# Side-chain swaps in a minibinder against a phage gp6-like connector protein

The target was a phage gp6-like head-tail connector protein from Bacillus infantis. Its binding site lay mostly on helices, with a few loop residues alongside.

Target sequence: MILSLEETKSWLRIDGDEENEILILLSGAAEDYLKNATGREYKEPSSQAKLFCLILVADWYENRELMGSKPSEKVRFSVQSMLLQLQHTPTIKEEF

The starting minibinder, 91 residues long: SRRRKIQREVMDMVRNQLVFMLRLAVEEDDEEIAERTVHDMKVLGDYVKKMFLGEFIELVKKIIKVMKKNPKFEKAVKKAEEYLKELEALQ

A model of the two together, with the target as the first chain:
């Protein structure tokens, strides 16, 4: 699992528990989108895989009809850029 | 707090993503990738500028300085400088 519910709530600045079910669905949809786009399993998610999923979760929280399907036009090209990095750096690292 | 911890992590991740795109633009000598870096800067900036405005401004300035070393990146530089003025107006 790339995003915890706690991380998702902190990211979206949600304090209550009323939306836990949809947040879990959003996080799962973002993870599935990443796995389908890269063809990879994320046993230990990199910081960049986490960023990718956080951006999609925030995008789909505001654009629920797009969940699991495609990023909104606001972020579409940036999602492509993030996928380029994730595919270009197959494993490592993080020297920084 | 936990909210500030995740926001700090996101600022670090945004920096790493933009630095990756900048390196790619420079290595490929590709002005379109430089312009795409600026587009990503604006999109990703929306997620961090509220809490990390000063730090994000400094990152944008560093990216502009690097891009200015390549005359092919003139369009990207102009776009980034316009965005920098917008960010500085928020201070």
């Amino acid at each position: 699992m790339i995003l915890s519910l706690e991380e998702t709530k902190s990211w979206l600045r949600i304090d209550g528990d009323e939306e836990n079910e949809i947040l879990i669905l959003l996080s799962g949809a973002a993870e599935d989108y990443l796995k389908n786009a890269t063809g990879r399993e994320y046993k230990e998610p990199s910081s960049q895989a986490k960023l990718f999923c956080l951006i999609l979760v925030a995008d789909w929280y505001e654009n629920r009809e797009l969940m699991g399907s495609k990023p909104s036009e606001k972020v579409r090209f940036s999602v492509q850029s993030m996928l380029l990095q994730l595919q270009h750096t197959p494993t490592i690292k993080e020297e920084f | 707090s936990r909210r500030r911890k995740i926001q700090r992590e996101v600022m670090d991740m945004v920096r790493n993503q933009l630095v990756f795109m900048l390196r790619l633009a420079v290595e490929e000598d590709d002005e379109e990738i430089a312009e795409r870096t600026v587009h990503d800067m604006k999109v990703l900036g929306d997620y961090v500028k509220k809490m990390f405005l000063g730090e994000f401004i400094e990152l944008v300035k560093k990216i502009i300085k690097v891009m200015k070393k390549n005359p092919k990146f003139e369009k990207a530089v102009k776009k980034a400088e316009e965005y920098l003025k917008e960010l500085e107006a928020l201070q």

All structures and binding outcomes here were computed by a model, and none was measured. Each design made one swap in the running best, initially the starting binder, and was compared with it.

## L44I

Binder L44, in helix 2, rested against target I55. Swapping it for its isomer isoleucine made predicted binding much weaker, and no reliable bound structure emerged. Isoleucine branches closer to the backbone and favors helices less, so shape probably mattered here as well as hydrophobicity.

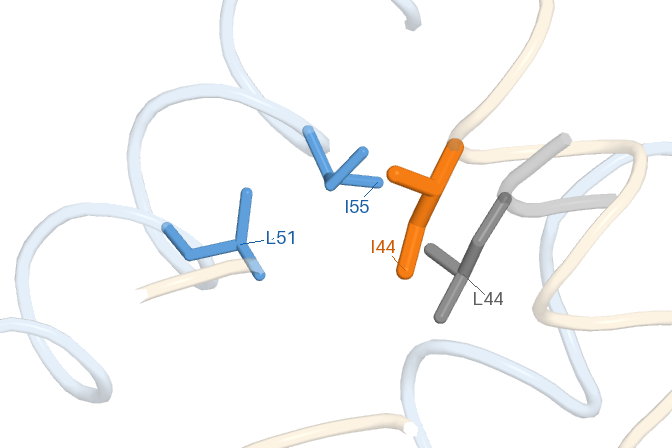
Binder L44I near target L51 and I55, with the old side chain gray, the new one orange and target residues blue. These views use one predicted model apiece and draw its polar contacts as dashes; the text goes by what most predictions agree on, which may be fewer bonds.

## R36Y

Tyrosine replaced binder R36, a helix 2 residue that hydrogen bonded to target Q80, S81 and the backbone of F77. The design scored below the running best, and its placement on the target was uncertain. A rigid ring with one hydroxyl likely could not reproduce arginine's flexible reach and multiple hydrogen bond donors.

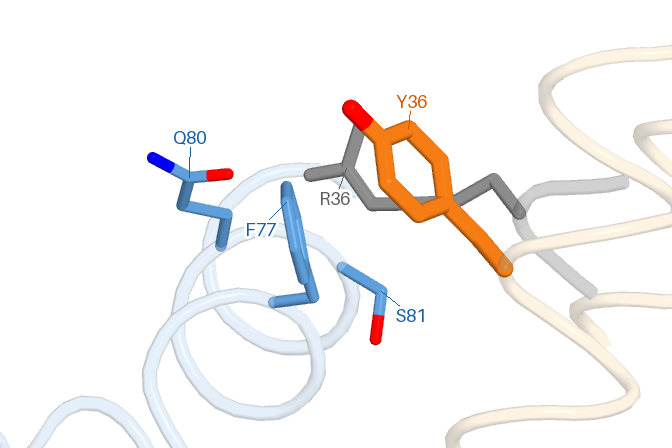
Binder R36Y with target F77, Q80 and S81.

## I6Q

In helix 1, binder I6 lay against target S10. The swap to glutamine was computed to be unfavorable. The model gave no dependable pose, but a polar amide may have been a poor substitute for compact nonpolar packing.

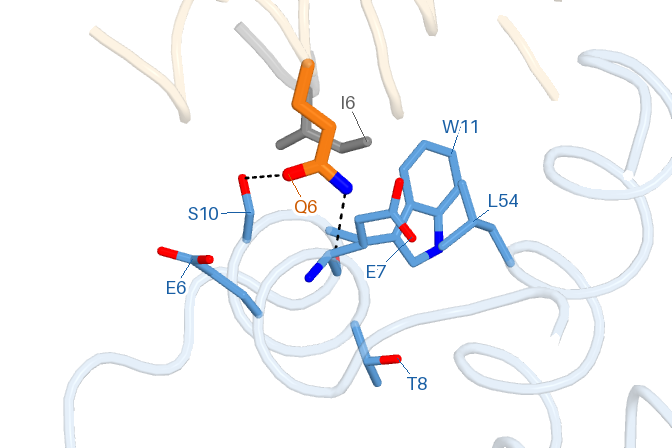
Binder I6Q among target residues including E7, S10, W11 and L54.

## E9L

Binder E9, in helix 1, sat near the similarly negative target E7, and leucine removed the binder's charge there. Predicted binding was weaker, with no trustworthy structure to inspect. Any relief of repulsion was apparently outweighed by something glutamate supplied and leucine did not replace.

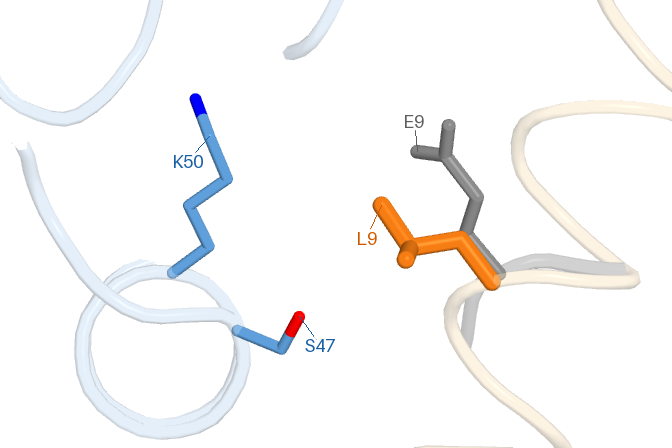
Binder E9L beside target S47 and K50.

## L24K

This design put lysine at binder L24, a helix 1 residue that only grazed target L84. It scored far below the running best and could not be placed with confidence. So light a contact hardly explains the loss, though a charge may have disturbed the nonpolar edge of the interface or the binder's own packing.

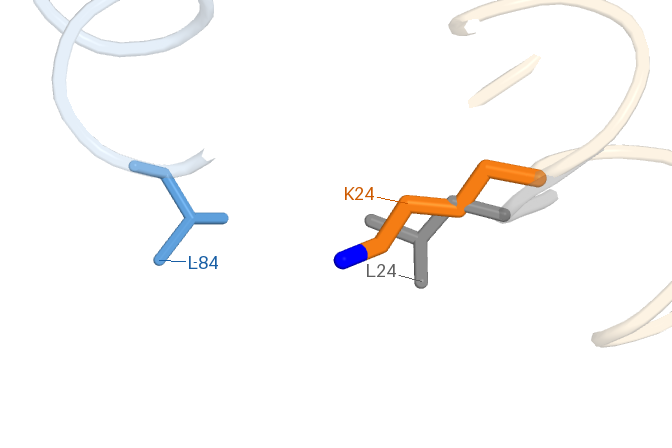
Binder L24K next to target L84.

## R3N

Near the start of helix 1, binder R3 leaned on target loop residue R13. Asparagine in its place was predicted to be neutral and was not kept. N3 still touched target R13, and both it and binder R2 gained backbone hydrogen bonds to target S10, suggesting that a shorter polar residue could serve about equally well.

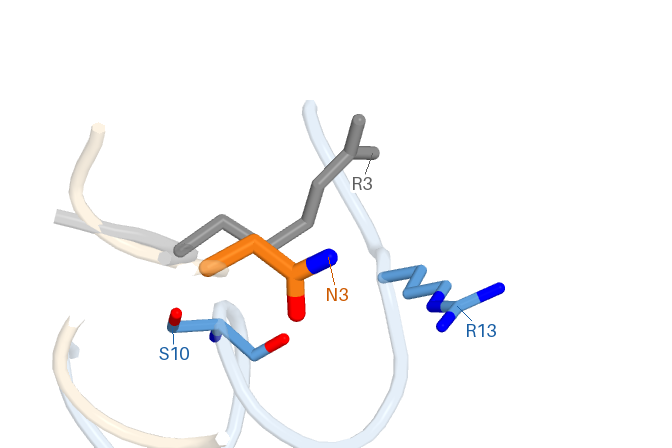
Binder R3N with target S10 and R13.

## Y47H

Binder Y47, in helix 2, packed against target W11 and I55. Changing it to histidine was predicted to be deleterious, and the bound arrangement became uncertain. The smaller, more polar ring probably covered this hydrophobic patch less well.

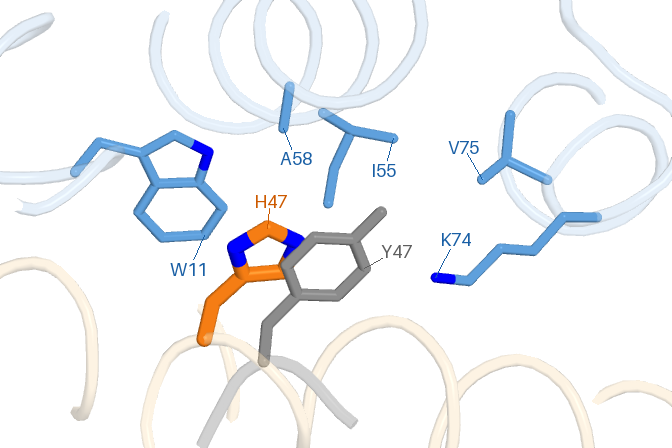
Binder Y47H near target W11, I55, A58 and V75.

## M13A

Alanine replaced binder M13, which reached from helix 1 to target S47, K50 and L51. Predicted binding was stronger, and this design became the running best.

A13 retained the contacts with target S47 and L51, while neighboring binder V14 now also met L51. Elsewhere, binder R2 lost its salt bridge to target E6. Trimming the methionine may have let the helix settle more snugly, so that a neighbor could join the interface.

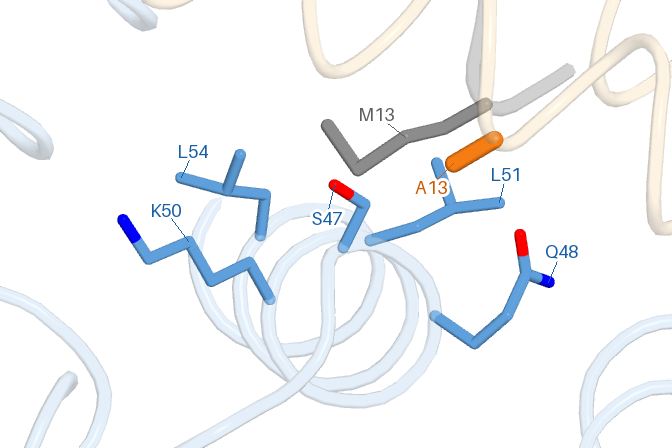
Binder M13A with target residues including S47, K50 and L51.

## F20Q

With M13A carried forward, glutamine was tried at binder F20, whose ring extended from helix 1 over target L84, Q85 and H88. The swap was computed to be highly unfavorable and left no credible pose. The broad aromatic face was likely an anchor that a narrower, polar side chain could not replace.

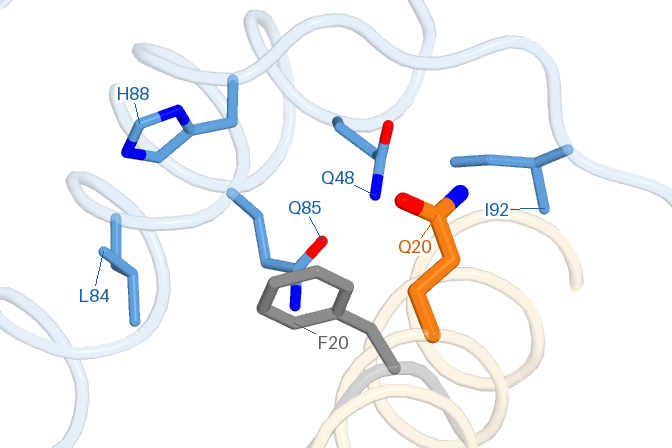
Binder F20Q facing target L84, Q85 and H88.

## Y47I

This design offered isoleucine in place of binder Y47, the helix 2 partner of target W11 and I55. It scored below the running best.

I47 kept both contacts. Elsewhere, binder H39 gained a hydrogen bond to the target K74 backbone and binder L44 reached target L51, but binder I6 lost target L54. The contacts gave no clear explanation, although a branched side chain may fit against tryptophan less well than tyrosine's flat ring.

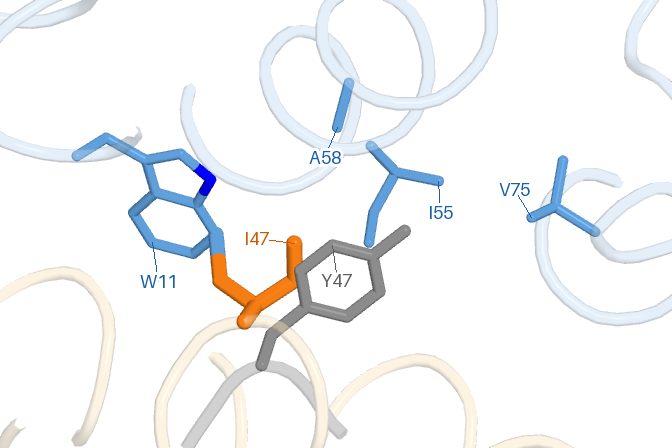
Binder Y47I with target W11, I55, A58 and V75.

## Y47R

Arginine was next to replace binder Y47 over target W11 and I55. Predicted binding was far weaker. R47 formed a salt bridge with target E62 but gave up both packing contacts, and the ion pair apparently did not compensate. Together, the histidine, isoleucine and arginine variants suggested a preference for a large, mostly nonpolar ring.

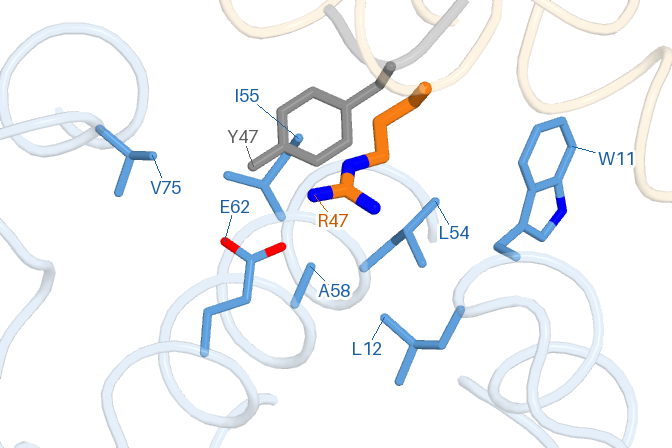
Binder Y47R among target residues including W11, I55 and E62.

## M67F

Binder M67, in helix 3, had no consistent contact with the target. Its swap to phenylalanine was predicted to be beneficial, and it joined M13A in the running best. F67 made no lasting target contact either, so the interface did not explain the gain. The ring may have improved packing within the binder, steadying the helices that faced the target.

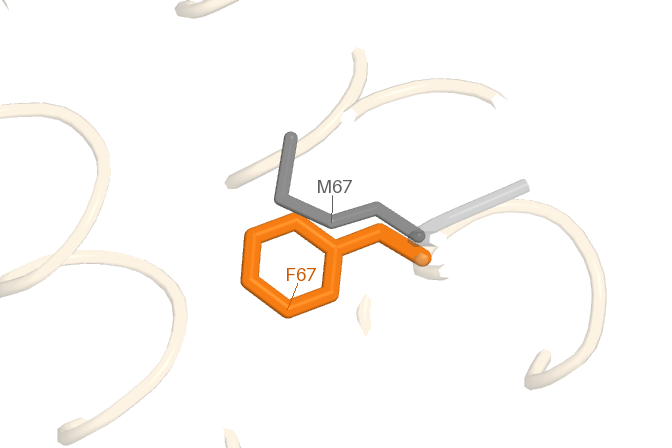
Binder M67F, with no target residue near enough to be drawn.

## R3L

In the running best, binder R3 of helix 1 now touched target S10 and formed a salt bridge with target D15. Leucine at this position was predicted to be strongly deleterious.

L3 kept the S10 contact but lost the salt bridge. Binder I6 and V43 also lost their packing with target S10 and V75, respectively. Since uncharged asparagine had been tolerated in the starting binder, the trouble may have been a hydrophobic group in polar surroundings, beyond the loss of charge alone.

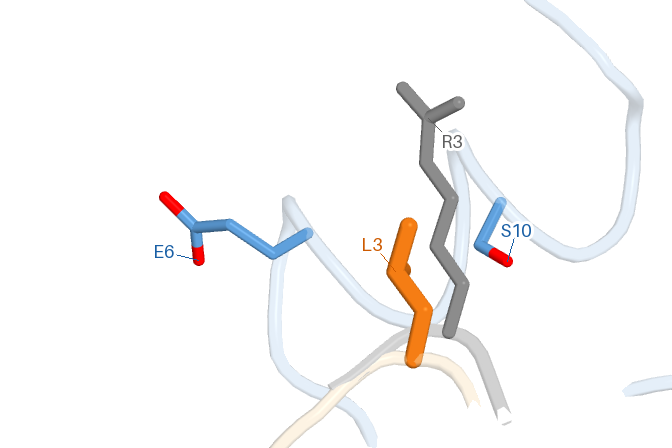
Binder R3L near target E6 and S10, with the old binder overlaid on the new pose.

## Q17L

Binder Q17, in helix 1, hydrogen bonded to target Q48 and the backbone of S81, and lay against M82 and Q85. With leucine there, the design scored far above the running best and took its place.

L17 packed against target S81, M82 and Q85. Binder L24 also settled onto target L84, while binder V43 lost target S78. Interface hydrogen bonds often only repay the cost of pulling a polar group out of water, so burying leucine beside the target's methionine was plausibly the better trade.

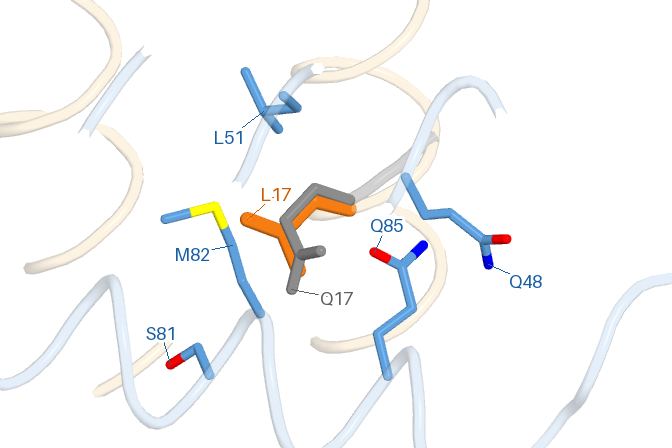
Binder Q17L with target Q48, L51, S81, M82 and Q85.

## E9F

In the binder carrying M13A+Q17L+M67F, E9 of helix 1 remained near target E7 but also formed a salt bridge with target K50. Phenylalanine there scored about level with the running best and was not adopted.

F9 spread across target S47, K50 and L54, and binder V19, L22 and K62 picked up the target's terminal F96. The added packing may have offset the lost salt bridge. The smaller leucine had perhaps offered too little of it, though that swap was made in a different background.

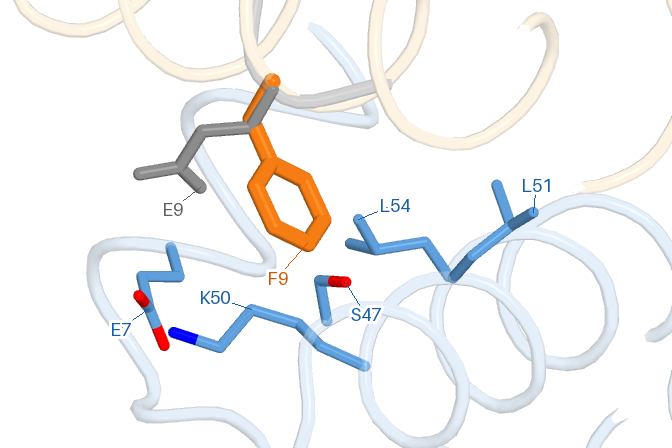
Binder E9F near target E7, S47, K50 and L54.

## H39F

Binder H39, in helix 2, brushed target F77 and S78. Swapping it for phenylalanine left predicted binding essentially unchanged, and the running best stood. F39 did pack against target F77, but the contact may have been too peripheral to add much.

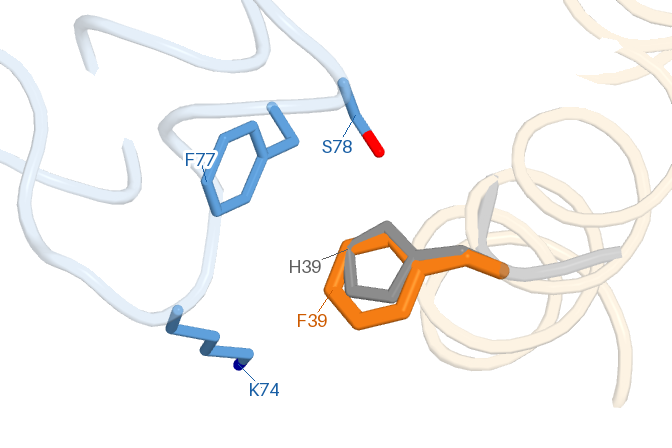
Binder H39F beside target K74, F77 and S78.

## The resulting binder: M13A+Q17L+M67F

The best design overall carried M13A+Q17L+M67F. Its predicted binding was far stronger than that of the starting binder, and its interface was modelled with confidence.

Final sequence: SRRRKIQREVMDAVRNLLVFMLRLAVEEDDEEIAERTVHDMKVLGDYVKKMFLGEFIELVKKIIKVFKKNPKFEKAVKKAEEYLKELEALQ

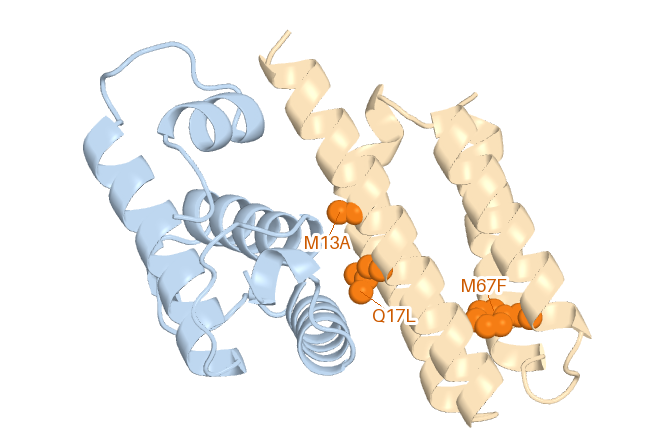
The whole final complex, with the target pale blue, the binder pale orange and the side chains changed by M13A+Q17L+M67F as orange spheres.

## What this target wants from a binder

The predictions favored well-fitted hydrophobic packing on two patches. Binder L17, F20 and L24 covered the target helix from S81 to H88, with leucine much preferred to glutamine at position 17. Binder L44 met target I55, and binder Y47 covered target W11 and I55, where leucine's shape and a large aromatic ring were preferred. Along helix 1, the model also favored a small residue at binder position 13, opposite target L51, and a nonpolar one at 6. Away from the interface, it preferred phenylalanine to methionine at 67.

Around this packing, the predictions favored a polar residue at binder position 3 and arginine over tyrosine at 36. Position 9 accepted glutamate or phenylalanine, and 39 histidine or phenylalanine. Binder D40 hydrogen bonded to target S78 and S81 in both the starting and final models, but was never varied.

By these predictions, the things to avoid were polar or charged replacements at binder positions 6, 20, 24 and 47, isoleucine at 44 or 47, and leucine at 3 or 9.